# Side-chain replacements in an antibody Fv against a DUF4376 domain-containing protein

The starting design is an antibody Fv that sits where a helix of its target, a DUF4376 domain-containing protein, runs into a loop. Nothing was assayed: all structures and effects on binding are model predictions.

Target: MTVIRRDTAPADERVAAATAADDRAFRDVVNAERTRRLTLGVDVDIPGYGWVALEGREQDQRGILGLRIEAETRVGDADQTPFPFMDREDVAHSLTPAQMVALARLGQAWVQLVFAASWAIKAADPRPADPTDDALWPPNARRPV

Starting design: VH: EVQLQQSGAELVKPGASVKLSCTASGFTFTEASFHWVKQRPEKGLEWIGRIRVKDGDIKYDPKFQDKATITADTSSNTAYLQLSSLTSEDTAVYYCAGIGSPERRYWGQGTTLTVSS VL: DIQMTQSPASLSASVGETVTITCRASGNVYESLAWYQQKQGKSPQLLVYNADELADGVPSRFSGSGSGTQYSLKINSLQPEDFGSYYCQHLKGGVSTFGGGTKLEIK

Heavy- and light-chain residues carry the prefixes H: and L:, and target residues have none. Numbering is sequential along each chain.

At the helix end, H:R50 and H:R52 form salt bridges with D77, H:S33 hydrogen-bonds to it, and H:R52 also rests against T73. H:P102 covers V75 and A78. Along the loop, L:L91 meets A78, the L:G93 backbone hydrogen-bonds to D79, and L:Y30 lies against T81 and P82. L:S32 and L:N50 flank Q80, the serine bonding to its backbone.

Each round modifies the parent sequence, the highest-ranked design so far.

## Round 1

With H:S33P and H:R52K, the design ranks lower and is dropped. Both original CDR residues engage D77. Proline lacks serine's hydroxyl, and lysine keeps the charge but not arginine's broad hydrogen-bonding group. Either could matter, but the variant cannot be placed reliably on the target.

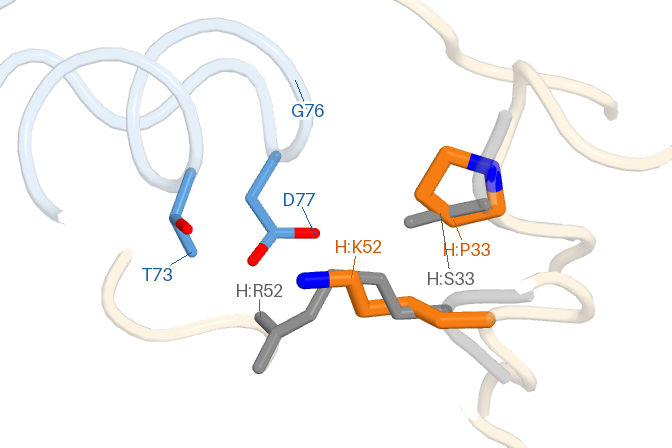
H:R52K and H:S33P near T73, G76 and D77, with old side chains gray, new ones orange and target residues blue. These views use one predicted model apiece and draw its polar contacts as dashes; a bond that most other predictions lack is treated as absent in the text.

## Round 2

H:S101D and H:P102Y, both in CDR-H3, rank higher and enter the parent sequence. The tyrosine keeps proline's contacts with V75 and A78, extends to D79 and Q80, and hydrogen-bonds to the D79 backbone. H:D101 only grazes V75 and A78, as serine did. The contacts point to the tyrosine, although the replacements are not tested separately.

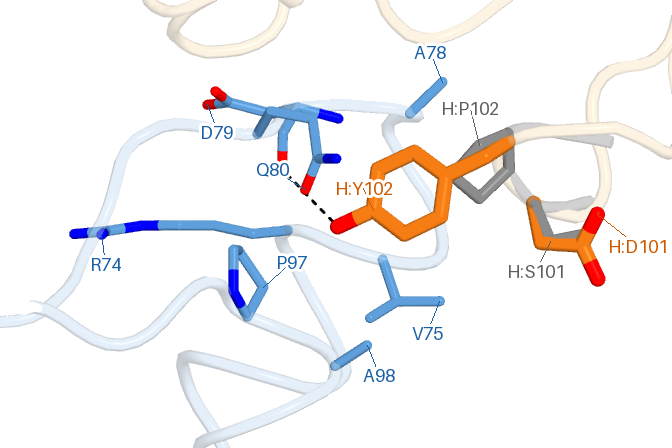
H:P102Y and H:S101D beside V75, A78, D79 and Q80.

## Round 3

The pair H:R50P and H:D101Y ranks much lower. The H:R50 salt bridge to D77 disappears, and neither new residue holds a stable contact. H:Y102 also loses V75 and D79, suggesting that the disturbance spreads beyond the replaced positions.

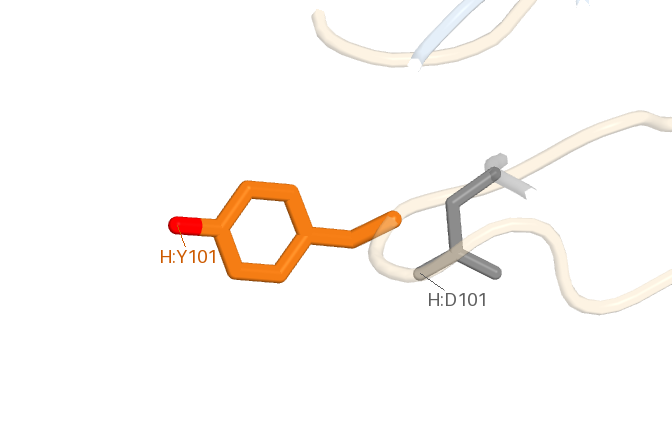
H:D101Y, with the old binder laid onto the new pose and no target residue close enough to draw.

## Round 4

Combining H:Y102N with L:Y30S in CDR-L1 gives a far lower rank. Small polar side chains replace the rings that cover V75 and A78 through P82. Lost packing is a plausible cause, but the predicted placement is too uncertain to describe new contacts.

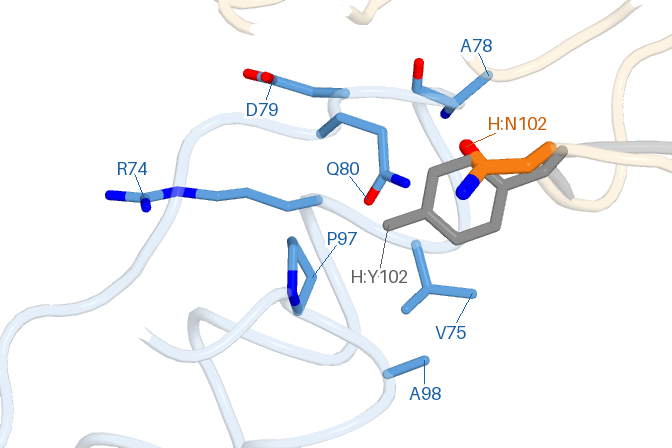
H:Y102N near V75, A78, D79 and Q80.

## Round 5

H:Y102F with L:G93K ranks lower. Phenylalanine preserves the ring's packing but has no hydroxyl, and the bond to the D79 backbone goes. L:K93 in CDR-L3 retains glycine's backbone bond to D79. Elsewhere, L:N50 leaves Q80, while hydrogen bonds form from H:S33 to D77 and from L:S32 to the A78 backbone. The hydroxyl may matter, though the lysine could share responsibility.

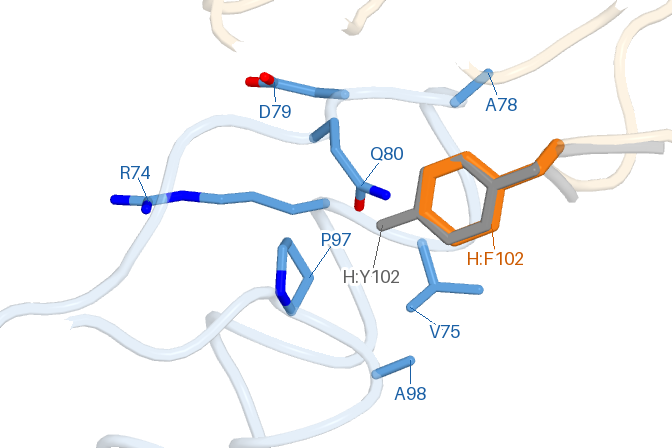
H:Y102F beside V75, A78, D79 and Q80.

## Round 6

A design carrying H:G100I and L:K92Q ranks higher and becomes the parent sequence. In CDR-L3, lysine only brushes D79 and T81, whereas the glutamine hydrogen-bonds to T81, a natural pairing of amide and hydroxyl. H:Y102 adds a bond to Q80. H:I100 stays as marginal to V75 and G76 as glycine, so any contribution from it may be indirect.

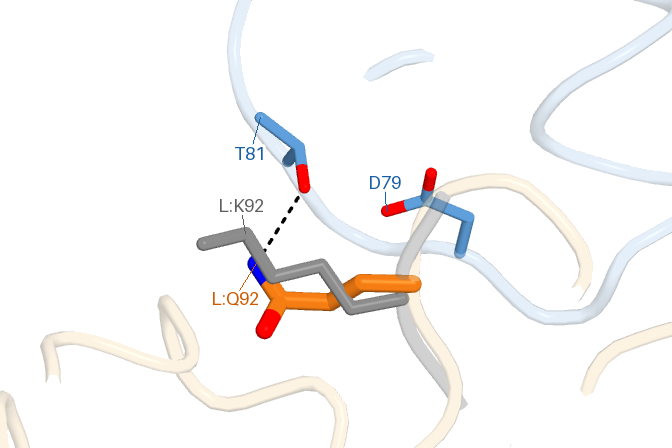
L:K92Q near D79 and T81.

## Round 7

H:I100D plus L:N50D ranks much lower. In CDR-L2, L:D50 stays against Q80 and adds a hydrogen bond, while H:E103 gains contact with A78. However, H:D100 has no lasting contact, and H:Y102 loses V75, A78 and its D79 backbone bond. That loss probably outweighs the gains.

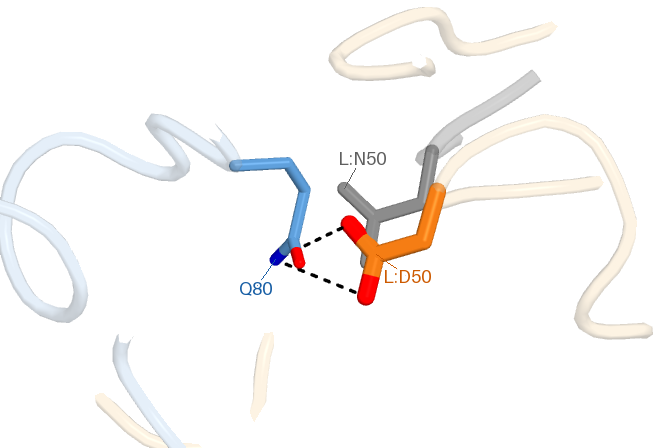
L:N50D beside Q80.

## Round 8

The rank is lower with L:S32T and L:G94Y. Threonine keeps serine's bond to the Q80 backbone but packs against D79 instead of Q80. L:Y94 loses glycine's faint contact with D77, and H:R52 settles against that aspartate. These modest shifts do not clearly explain the decline.

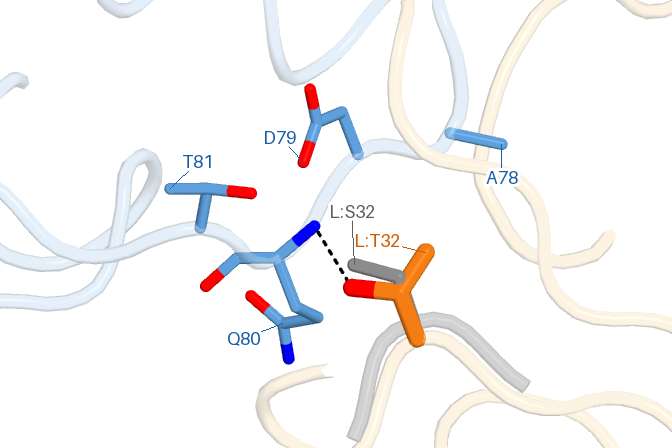
L:S32T near A78, D79, Q80 and T81.

## Round 9

H:R50G together with H:Y102I ranks far lower. Glycine cannot form the salt bridge to D77. Isoleucine reaches A78 and Q80 but gives up V75, D79 and the tyrosine's hydrogen bonds. New packing of H:D101 on V75 and L:Q92 on D79 apparently fails to compensate.

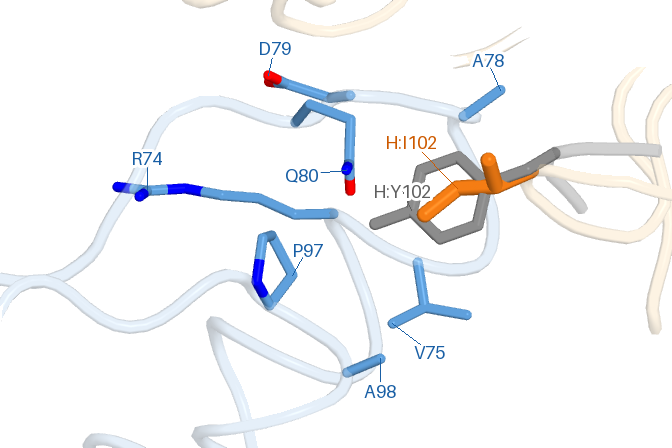
H:Y102I near V75, A78, D79 and Q80.

## Round 10

Introducing H:Y102H and L:N50S lowers the rank sharply. Serine stays against Q80 and adds a hydrogen bond there. Histidine is aromatic but shorter and more polar than tyrosine, and retains only A78. Its reduced coverage is the likelier cause.

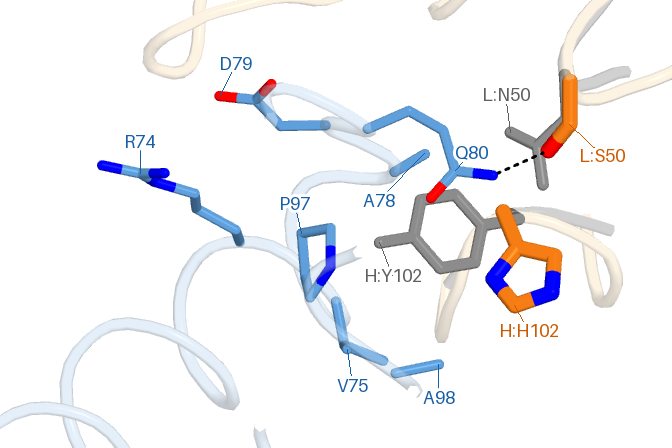
H:Y102H and L:N50S near V75, A78, D79 and Q80.

## Round 11

H:Y102S and H:R105W rank much lower. In CDR-H3, tryptophan packs against A78, which arginine only skims, and L:N50 gains a bond to Q80. The small serine contacts A78 alone, so added bulk nearby does not appear to substitute for the tyrosine.

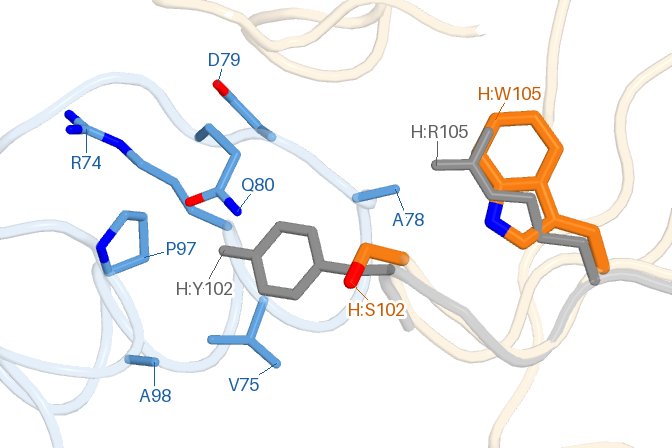
H:Y102S and H:R105W near V75, A78, D79 and Q80.

## Round 12

The variant with H:I100L and H:D101W ranks far lower. The original residues lightly touch V75 and its neighbors, and neither replacement maintains a contact. So small a loss hardly explains the result. As in round 3, a large aromatic at H:101 may fit the loop poorly.

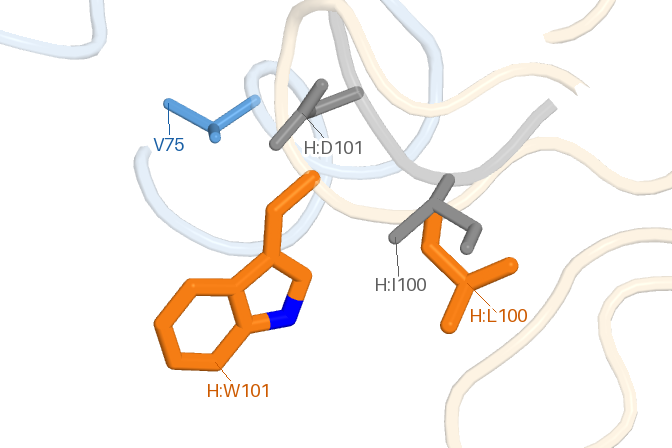
H:D101W and H:I100L near V75.

## Round 13

H:I100E with L:Y30D ranks about level, and the parent sequence stays. Glutamate grazes V75 and G76 just as isoleucine does. L:D30 keeps P82 but loses T81, while H:R52 gains packing on D77 and L:S32 bonds to the A78 backbone. In this combination, the ring at L:30 is dispensable.

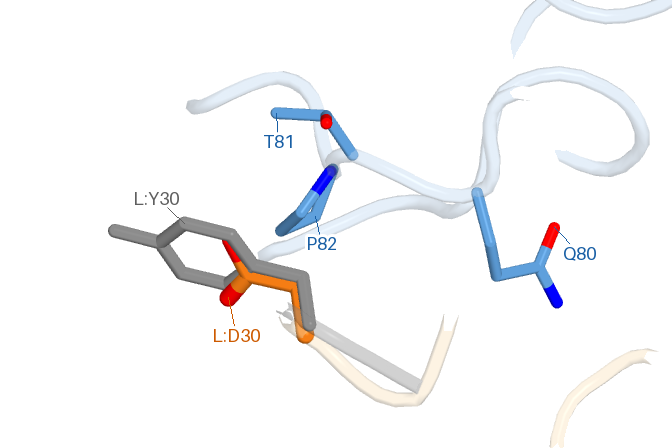
L:Y30D near Q80, T81 and P82.

## Round 14

A much lower rank follows H:Y102E and L:G94P. Glutamate makes only glancing contact with V75, A78, Q80 and A98, and the tyrosine's hydrogen bonds vanish. A carboxylate probably suits this partly nonpolar patch near D79 poorly. Proline restricts the CDR-L3 backbone and loses glycine's slight contact with D77.

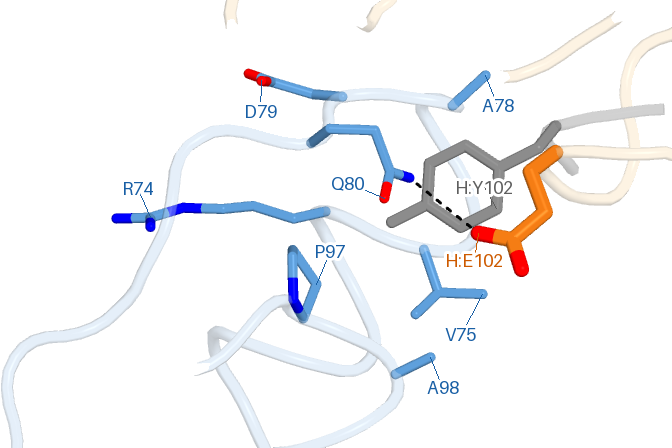
H:Y102E near V75, A78, Q80 and A98.

## Round 15

H:D101E and L:L91N rank higher and are carried forward. In the parent sequence, the CDR-L3 leucine only skims D77, A78 and D79, whereas asparagine packs against A78. H:E101 keeps the negative charge and just brushes V75. The H:R50 salt bridge and the packing of L:S32 on Q80 are both lost, so the contacts do not fully account for the gain.

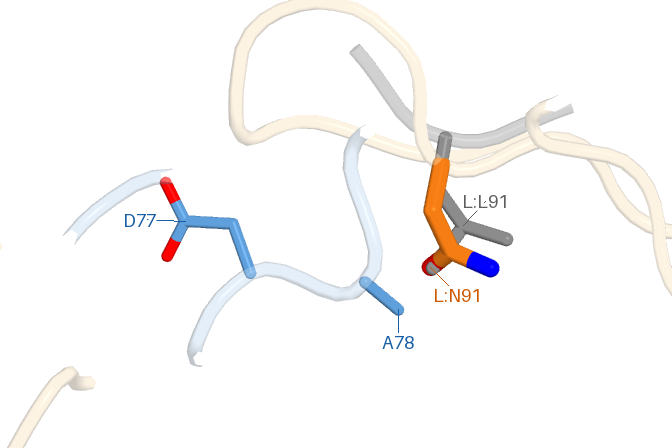
L:L91N beside D77 and A78.

## Round 16

With H:R52I and L:Y30L, the design ranks far lower. Isoleucine lies against T73 and D77 but cannot form a salt bridge, and leucine keeps only P82. H:R50 regains its bridge to D77 and L:S32 its packing on Q80, without rescuing the design. Since losing T81 is tolerated in round 13, the missing arginine is the stronger suspect.

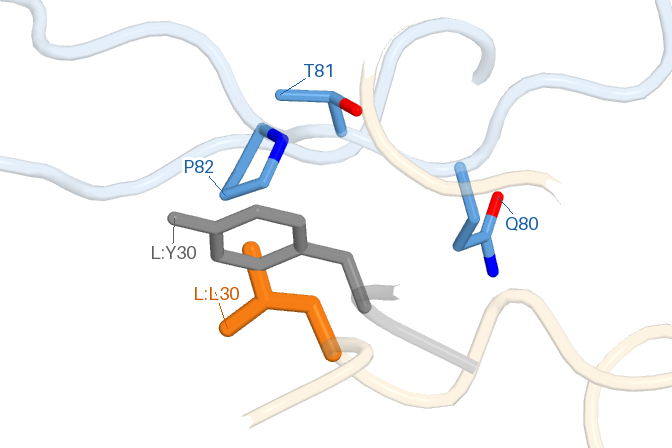
L:Y30L near Q80, T81 and P82.

## Final design

The round 15 design is the best overall. It ranks far higher than the start, and its interface is predicted with confidence. It carries H:G100I, H:S101E, H:P102Y, L:L91N and L:K92Q.

Final design: VH: EVQLQQSGAELVKPGASVKLSCTASGFTFTEASFHWVKQRPEKGLEWIGRIRVKDGDIKYDPKFQDKATITADTSSNTAYLQLSSLTSEDTAVYYCAGIIEYERRYWGQGTTLTVSS VL: DIQMTQSPASLSASVGETVTITCRASGNVYESLAWYQQKQGKSPQLLVYNADELADGVPSRFSGSGSGTQYSLKINSLQPEDFGSYYCQHNQGGVSTFGGGTKLEIK

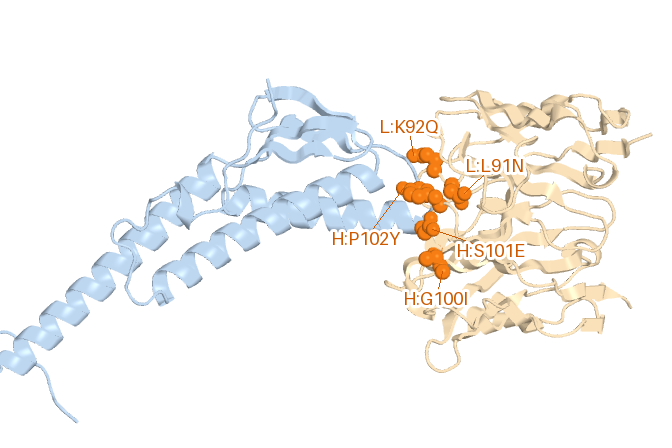
The final complex, with the target pale blue, the binder pale orange and side chains that differ from the start as orange spheres.

## What the predictions favor

Because replacements come in pairs, individual preferences remain inferences. The clearest is for tyrosine at H:102, whose ring spans V75, A78, D79 and Q80 and which hydrogen-bonds to Q80 and the D79 backbone. Every variant replacing it ranks lower, with phenylalanine faring least badly. Arginine is favored at H:52, where it lies against T73 and pairs with D77.

Along the target loop, the predictions favor compact polar side chains: L:N91 against A78, L:Q92 bonded to T81, and L:S32 and L:N50 at Q80. L:G93 reaches D79 through its backbone. L:Y30 covers T81 and P82 but appears more negotiable, and H:101 accommodates either acidic residue.

The predictions argue against large aromatics at H:101, tyrosine or proline at L:94, and proline or glycine at H:50, even though the H:R50 salt bridge is absent from the final design. Above all, they disfavor changes that displace H:Y102, even when new contacts form elsewhere.